Designing a helical minibinder against a DUF6922 domain

An exposed helical surface that mixes nonpolar and charged side chains poses an awkward chemical problem: a binder has to cover the greasy parts without stranding a charge away from water. The surface here belonged to a DUF6922 domain-containing protein from Candidatus Berkelbacteria, and the binder was a 78-residue miniprotein. All structures and binding effects described below were computed, not measured.

Target sequence: MKRISKIHLEQGDNPVMPSYLKRYFWDIDFSKLDPDKYSTYVIERILDLGDVDAIKWLFDKYSKYEIKETVKNTRRLSKKSLNYWLIVLDLEPWRQQALARKQNAIWNY

Starting binder: MSKYEEAKKLYEETVEKAKKSGDLKEITKLFAKLFRKIDNLIDEVANAKKFDKEEYKRLLDLFIYASMVFAEFLEKNQ

Folding the sequences together gives this model.
């Protein structure tokens, strides 16, 4: 786990995202992250890196439909996460299409 | 029987069958069937004329918990 800088933690909480999620968004200003505007980005990051509490928040925050659509169209989940969530979300009909997108995203070996 | 209780009963049966199986393909099929059932029940609650938020949250919690249990079976059988 990457060390969370003091600056990110002290620059204010996000008004709608719990502070324990900040560790997953270390590359941006978490206080300004709008989960409604950047839903695909938030969903992908948490499905890929999130712990149990982060995943529970994700499914409480977003509809199952939104999460499924993100998985069906993603190019950014790791192959391991993509395979896992295709099973868990019952998206096997989209498996070949989703894996083909990973192949075309250069290297995912 | 509530939708949650129906799902929990199937979850318990699924875990018991998975423990007795040594075959990852069989375990995956068992959990896939469980996830499909819970997914359908969540959709029924979400589309009901009167939305029962508590039932929805209980079903979603079970879905996430079941996915974690499935991940444990995958790790043990790889």
């Amino acid at each position: 786990m990457k060390r969370i800088s003091k600056i990110h933690l002290e620059q204010g909480d996000n008004p709608v995202m719990p502070s324990y999620l900040k560790r997953y968004f270390w590359d941006i200003d978490f206080s300004k992250l709008d989960p409604d505007k950047y839903s695909t980005y938030v969903i992908e990051r948490i499905l890929d890196l999130g712990d149990v509490d982060a995943i529970k928040w994700l499914f409480d925050k977003y509809s199952k439909y939104e999460i499924k659509e993100t998985v069906k169209n993603t190019r950014r989940l790791s192959k391991k996460s993509l395979n896992y969530w295709l099973i868990v979300l019952d998206l096997e009909p989209w498996r070949q299409q989703a894996l083909a997108r990973k192949q075309n995203a250069i290297w995912n070996y | 029987m509530s939708k949650y209780e129906e799902a929990k009963k199937l979850y318990e049966e699924t875990v018991e069958k998975a423990k007795k199986s040594g075959d990852l393909k069989e375990i995956t099929k068992l959990f896939a069937k469980l996830f499909r059932k819970i997914d359908n029940l969540i959709d029924e609650v979400a589309n009901a004329k009167k939305f029962d938020k508590e039932e929805y949250k209980r079903l979603l919690d079970l879905f996430i918990y079941a996915s974690m249990v499935f991940a444990e079976f995958l790790e043990k059988n790889q």

Each step edited the parent sequence, meaning the best binder so far, and was compared with it. Edited residues always belong to the binder. The starting design had no reliably modelled position on the target.

Step 1. Phe35→Asp + Lys57→Arg changed the binder's second and third helices, where neither old residue had a contact that could be trusted. The pair was predicted to harm binding and was dropped. The variant had no reliable placement either, so the contacts could not explain the decline.

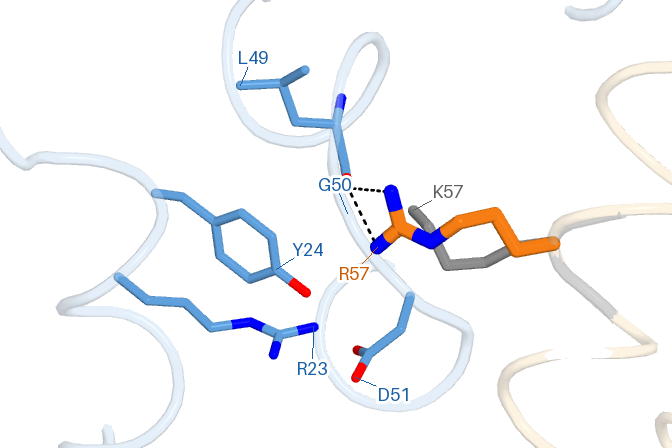
Lys57→Arg near target Arg23, Tyr24, Leu49, Gly50 and Asp51, with the old binder overlaid on the new pose; in the close-ups, old side chains are gray, new ones orange and target residues blue. Dashes in these pictures mark polar contacts in a single prediction; the text goes by what most predictions agree on, which may be fewer bonds.

Step 2. Arg36→Ile + Lys57→Met replaced basic residues, still without known partners, with nonpolar ones. The prediction was a regression from the parent sequence, which stayed in place. The complex remained ill defined and offered no structural reason.

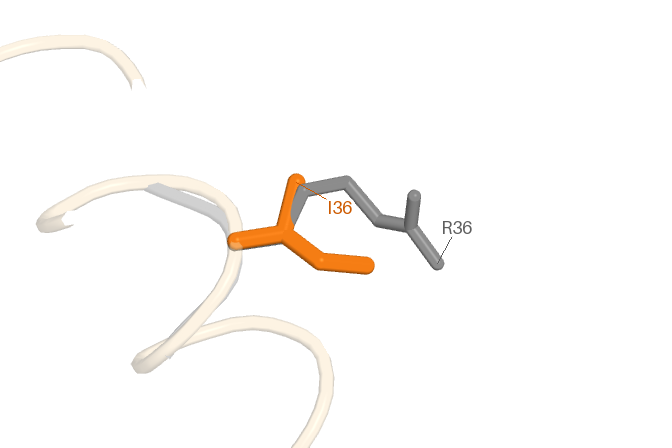
Arg36→Ile, with the old binder overlaid on the new pose and no target residue near enough to draw.

Step 3. Ala71→Lys lengthened a side chain on the third helix that had no established contact. The computed consequence was a gain in binding, and the edit was kept. The binder now took up a credible position, with Lys71 against target Tyr84. Lysine's methylene groups can lie along an aromatic ring while its charge stays in water, though that contact alone need not explain why the whole complex settled.

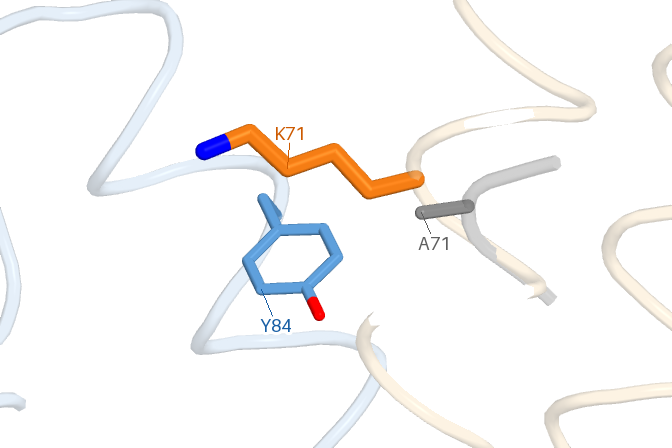
Ala71→Lys beside target Tyr84.

Step 4. Ser67→Asp altered a residue that hydrogen-bonded to target Tyr84 through both backbone and side chain and rested on target Val88. The variant was expected to bind far less avidly than the parent sequence and was discarded. It no longer docked convincingly. A carboxylate is costly to strip of water, and this enclosed spot probably offered nothing in return.

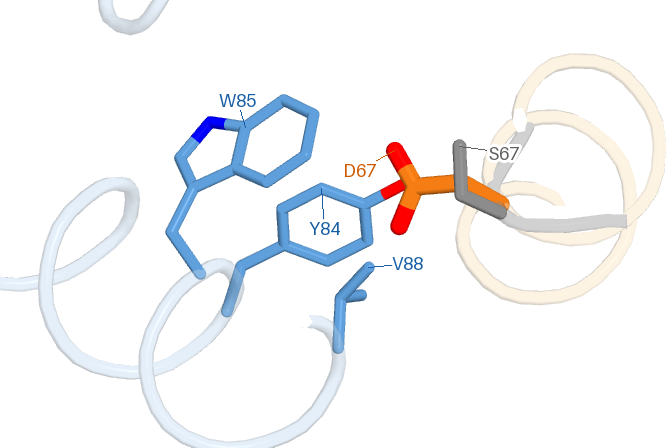
Ser67→Asp near target Tyr84, Trp85 and Val88, with the variant overlaid on the parent's pose.

Step 5. Phe35→Met + Asp39→Tyr changed the second helix. Phe35 had lain against target Val88, while Asp39 made salt bridges with target Lys64 and Lys68 and a backbone hydrogen bond with the former. The variant was predicted to fall far short of the parent sequence, and its placement became uncertain. Losing the acid that paired with those lysines was a plausible cause, but the edits were not separated.

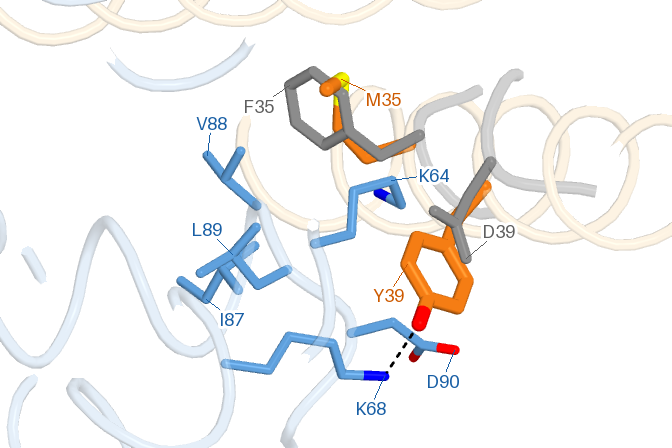
Phe35→Met + Asp39→Tyr near target Lys64, Lys68, Ile87, Val88, Leu89 and Asp90.

Step 6. Met68→Phe replaced a flexible side chain that touched target Val52 and Ile55. The modelled interaction was strengthened, and the edit was carried forward. Phe68 kept those partners and also reached target Asp51. The broader, stiffer ring probably covered this mostly nonpolar patch more fully, with less flexibility to give up on binding.

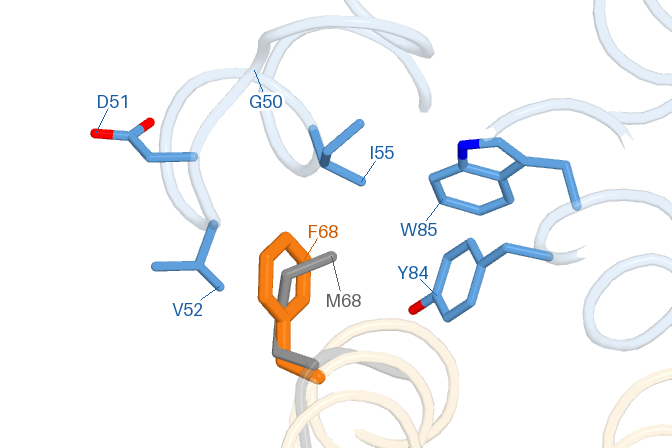
Met68→Phe among target Gly50, Asp51, Val52, Ile55, Tyr84 and Trp85.

Step 7. Phe70→Arg changed a residue nestled against target Tyr84, Ile87 and Val88. This was predicted to be very harmful to binding, and Phe70 stayed. No dependable complex emerged. Arginine probably could not replace the ring's hydrophobic packing and brought a charge to a surface with no acid to receive it.

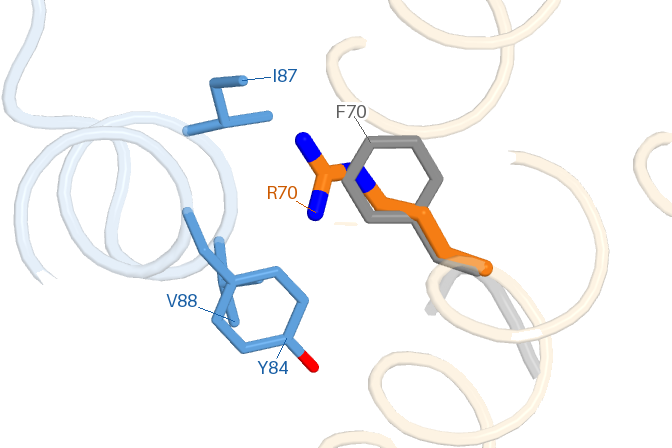
Phe70→Arg near target Tyr84, Ile87 and Val88, with the variant overlaid on the parent's pose.

Step 8. Ile64→Gln altered a side chain that sat against target Ile55, Lys56 and Phe59. The calculation showed a large regression from the parent sequence, so the edit was rejected. Again the binder lost its defined position. Glutamine is similar in size, so the likely trouble was a polar amide where the target presented mostly hydrocarbon.

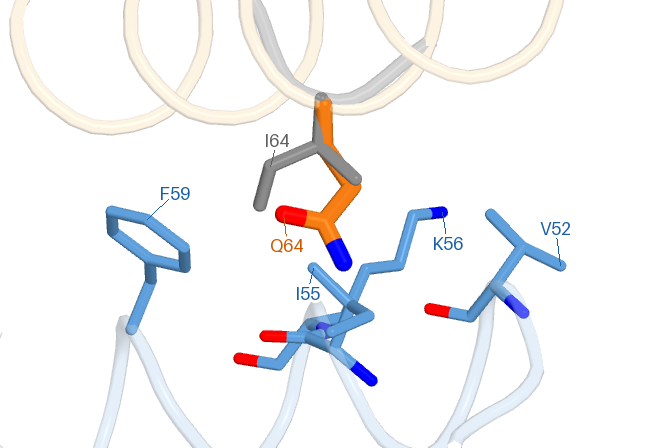
Ile64→Gln near target Val52, Ile55, Lys56 and Phe59, with the variant overlaid on the parent's pose.

Step 9. Tyr65→Lys + Ser67→Ala paired a position lacking any consistent target contact with the serine that met target Tyr84 and Val88. The predicted result was a gain, and both edits entered the parent sequence. Lys65 made no lasting contact either. Ala67 gave up the side-chain hydrogen bond but kept the backbone one to Tyr84 and the packing on Val88. Alanine may have suited the enclosed, helical setting better, or Lys65 may have helped indirectly; the credit could not be divided.

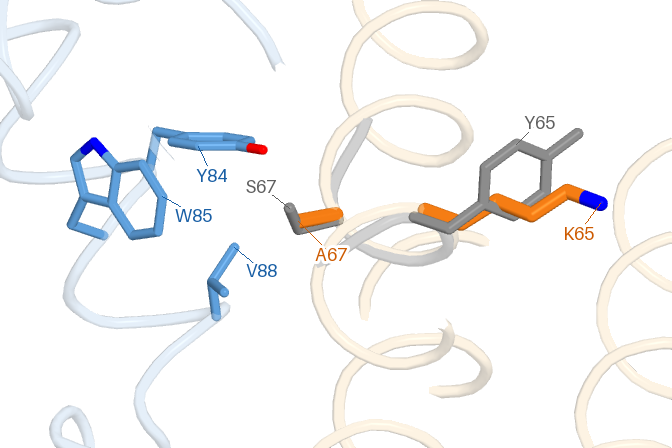
Tyr65→Lys + Ser67→Ala, with target Tyr84, Trp85 and Val88.

Step 10. Ala67→Ser + Phe68→Met restored the starting residues where alanine met target Tyr84 and Val88 and phenylalanine covered target Asp51, Val52 and Ile55. This binder was expected to hold the target far less avidly than the parent sequence and was set aside. Ser67 regained its side-chain hydrogen bond, but Met68 reached only Val52. The restored bond evidently did not rescue the pair, and the reduced packing at 68 agreed with step 6.

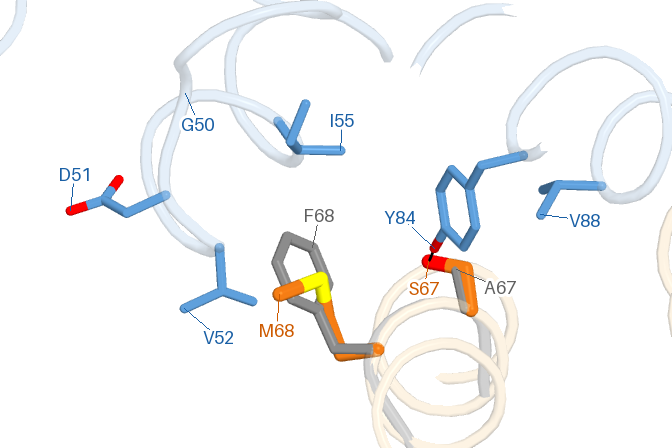
Ala67→Ser + Phe68→Met among target Gly50, Asp51, Val52, Ile55, Tyr84 and Val88.

Step 11. Asp43→Pro + Lys71→Glu changed an acid that formed a salt bridge with target Lys64 and the lysine lying on target Tyr84. The variant was predicted to fall short of the parent sequence and was not kept. Glu71 still touched Tyr84, but Pro43 had no stable partner. Binder Asp39 lost its backbone hydrogen bond and packing with target Lys64 and came near the like-charged target Asp90, while binder Lys57 lost a salt bridge with target Asp60. Proline may have distorted the second helix, although the charge reversal could also have contributed.

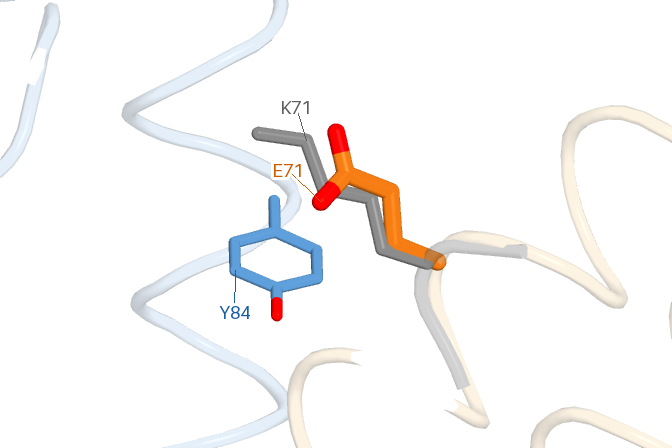
Lys71→Glu beside target Tyr84.

Step 12. Leu60→Gln + Glu75→Leu changed a leucine resting on target Phe59 and a glutamate with no persistent contact. The modelled interaction was strengthened, and both edits were retained. Gln60 still lay against Phe59 and added hydrogen bonds to that residue's backbone and to target Asp60, whereas Leu75 only grazed target Lys80. An amide at the polar rim of a hydrophobic patch was the more persuasive explanation, though neither edit was tested alone.

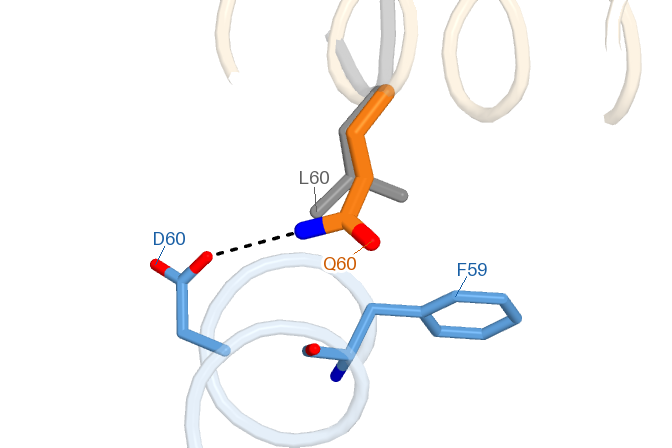
Leu60→Gln beside target Phe59 and Asp60.

Step 13. Phe35→Ala removed the ring that lay against target Val88. The edit was predicted to be inconsequential, and the parent sequence stood. Ala35 scarcely reached Val88, so the ring apparently added little, perhaps because binder Phe63, Ala67 and Phe70 also covered that valine. This cast further suspicion on Asp39→Tyr in step 5.

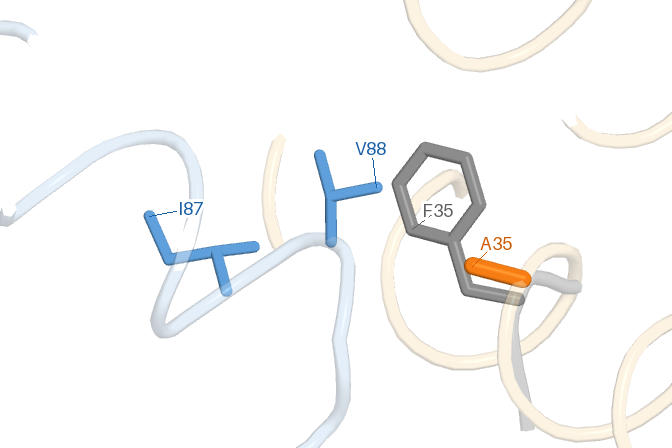
Phe35→Ala near target Ile87 and Val88.

Step 14. Thr28→Ile altered a second-helix residue touching target Ile87. The prediction showed essentially no change from the parent sequence, so threonine stayed. Ile28 touched the same residue and found no new partner, suggesting a peripheral contact that either branched side chain could supply.

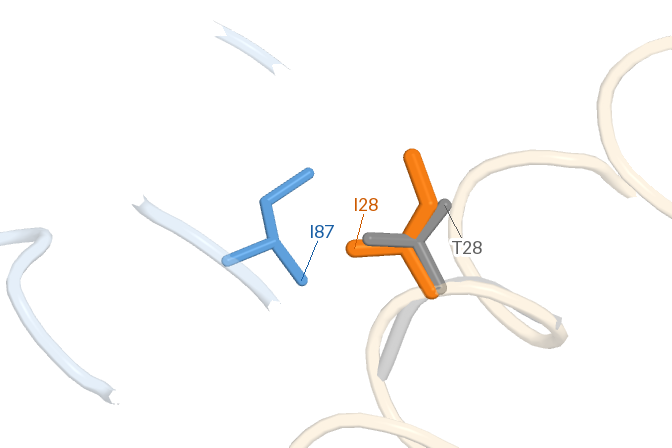
Thr28→Ile beside target Ile87.

Step 15. Phe35→Asn + Ala67→Ile changed two residues in contact with target Val88, the alanine also making its backbone hydrogen bond to target Tyr84. The computed consequence was a large loss, and the pair was rejected. Asn35 hydrogen-bonded to the Val88 backbone, and Ile67 kept its backbone bond while pressing on target Tyr84, Trp85 and Val88. However, binder Phe63 lost contact with Val88, and binder Phe70 with Tyr84. Since position 35 had tolerated alanine, the bulkier Ile67 probably wedged the helices apart, though a cost from asparagine could not be excluded.

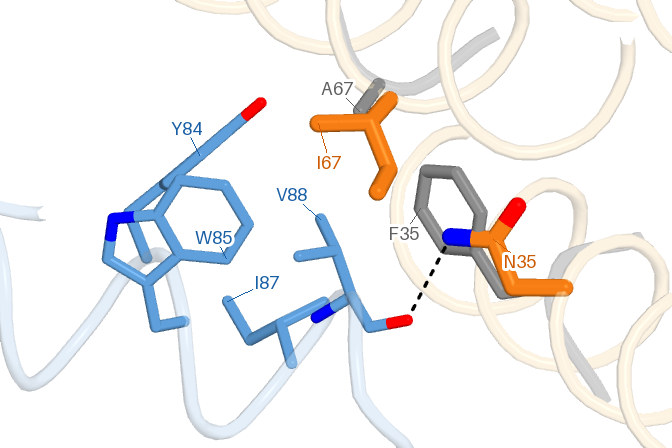
Phe35→Asn + Ala67→Ile among target Tyr84, Trp85, Ile87 and Val88.

Step 16. Gln60→Arg + Lys71→Tyr replaced the amide bonded to target Phe59 and Asp60 and the lysine on target Tyr84. The variant was expected to bind far less avidly than the parent sequence and went no further. It had no trustworthy placement, even though arginine might have paired with the aspartate. Either larger side chain could have crowded the interface, but there were no reliable contacts to say which.

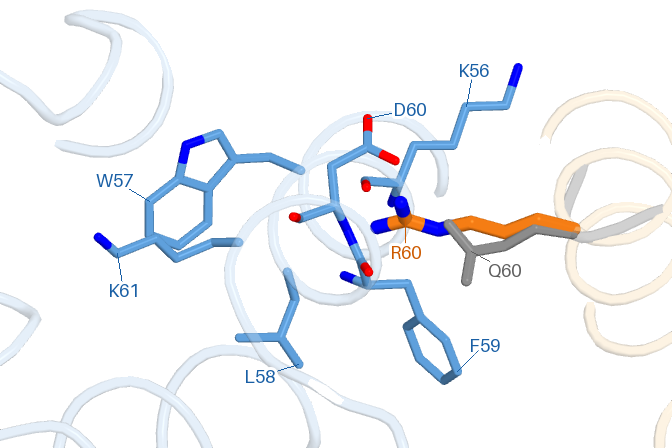
Gln60→Arg near target Lys56, Trp57, Leu58, Phe59, Asp60 and Lys61, with the variant overlaid on the parent's pose.

Step 17. Lys71→Gly removed the side chain lying on target Tyr84. Predicted binding was roughly preserved, and the parent sequence was left as it was. Gly71 only brushed Tyr84, and binder Arg36 no longer packed against target Asp90. The lysine had helped in step 3 yet now seemed dispensable, perhaps because later edits had secured the complex; the contacts did not settle this.

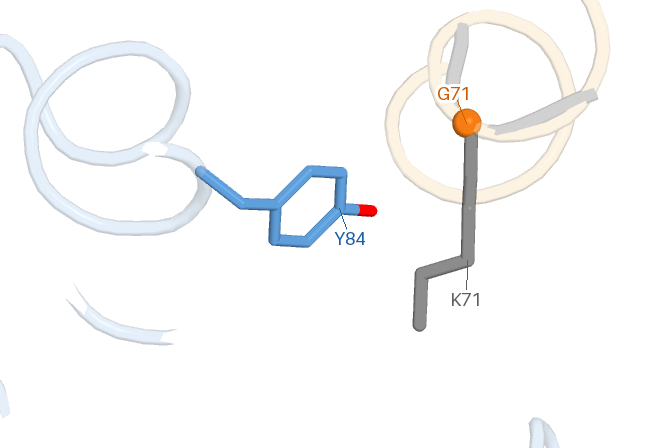
Lys71→Gly beside target Tyr84.

The best design was the one from step 12, carrying Leu60→Gln + Tyr65→Lys + Ser67→Ala + Met68→Phe + Ala71→Lys + Glu75→Leu. It was predicted to bind far better than the starting design, with a confidently modelled interface.

Final binder: MSKYEEAKKLYEETVEKAKKSGDLKEITKLFAKLFRKIDNLIDEVANAKKFDKEEYKRLQDLFIKAAFVFKEFLLKNQ

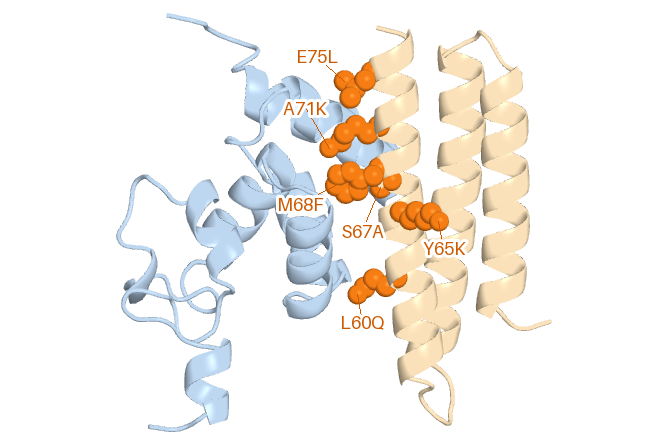
The final complex, with the target pale blue, the binder pale orange and the side chains that differ from the start as orange spheres.

The predictions favored a hydrophobic face on the binder's third helix. Ile64 against target Ile55, Lys56 and Phe59, and Phe70 against target Tyr84, Ile87 and Val88, needed to stay nonpolar, and position 68 preferred phenylalanine to methionine over target Val52 and Ile55. Phe63 and Leu74 completed this face but were never varied. Position 67 appeared to need a small, uncharged residue such as alanine, letting the helix sit close to target Tyr84 and Val88.

Around that core, the models favored matched polar groups: Gln60 beside target Phe59 and Asp60, Asp39 and Asp43 facing target Lys64, with Asp39 also reaching target Lys68, and Arg36 facing target Asp90. The support for these came from contacts and paired edits, so it was less direct. Positions 28, 35 and 71 each tolerated a substitution once the interface was established. The predictions argued against charges or amides in the hydrophobic core and, more tentatively, against bulk at 67, proline in the second helix and removal of the acids facing the target's lysines.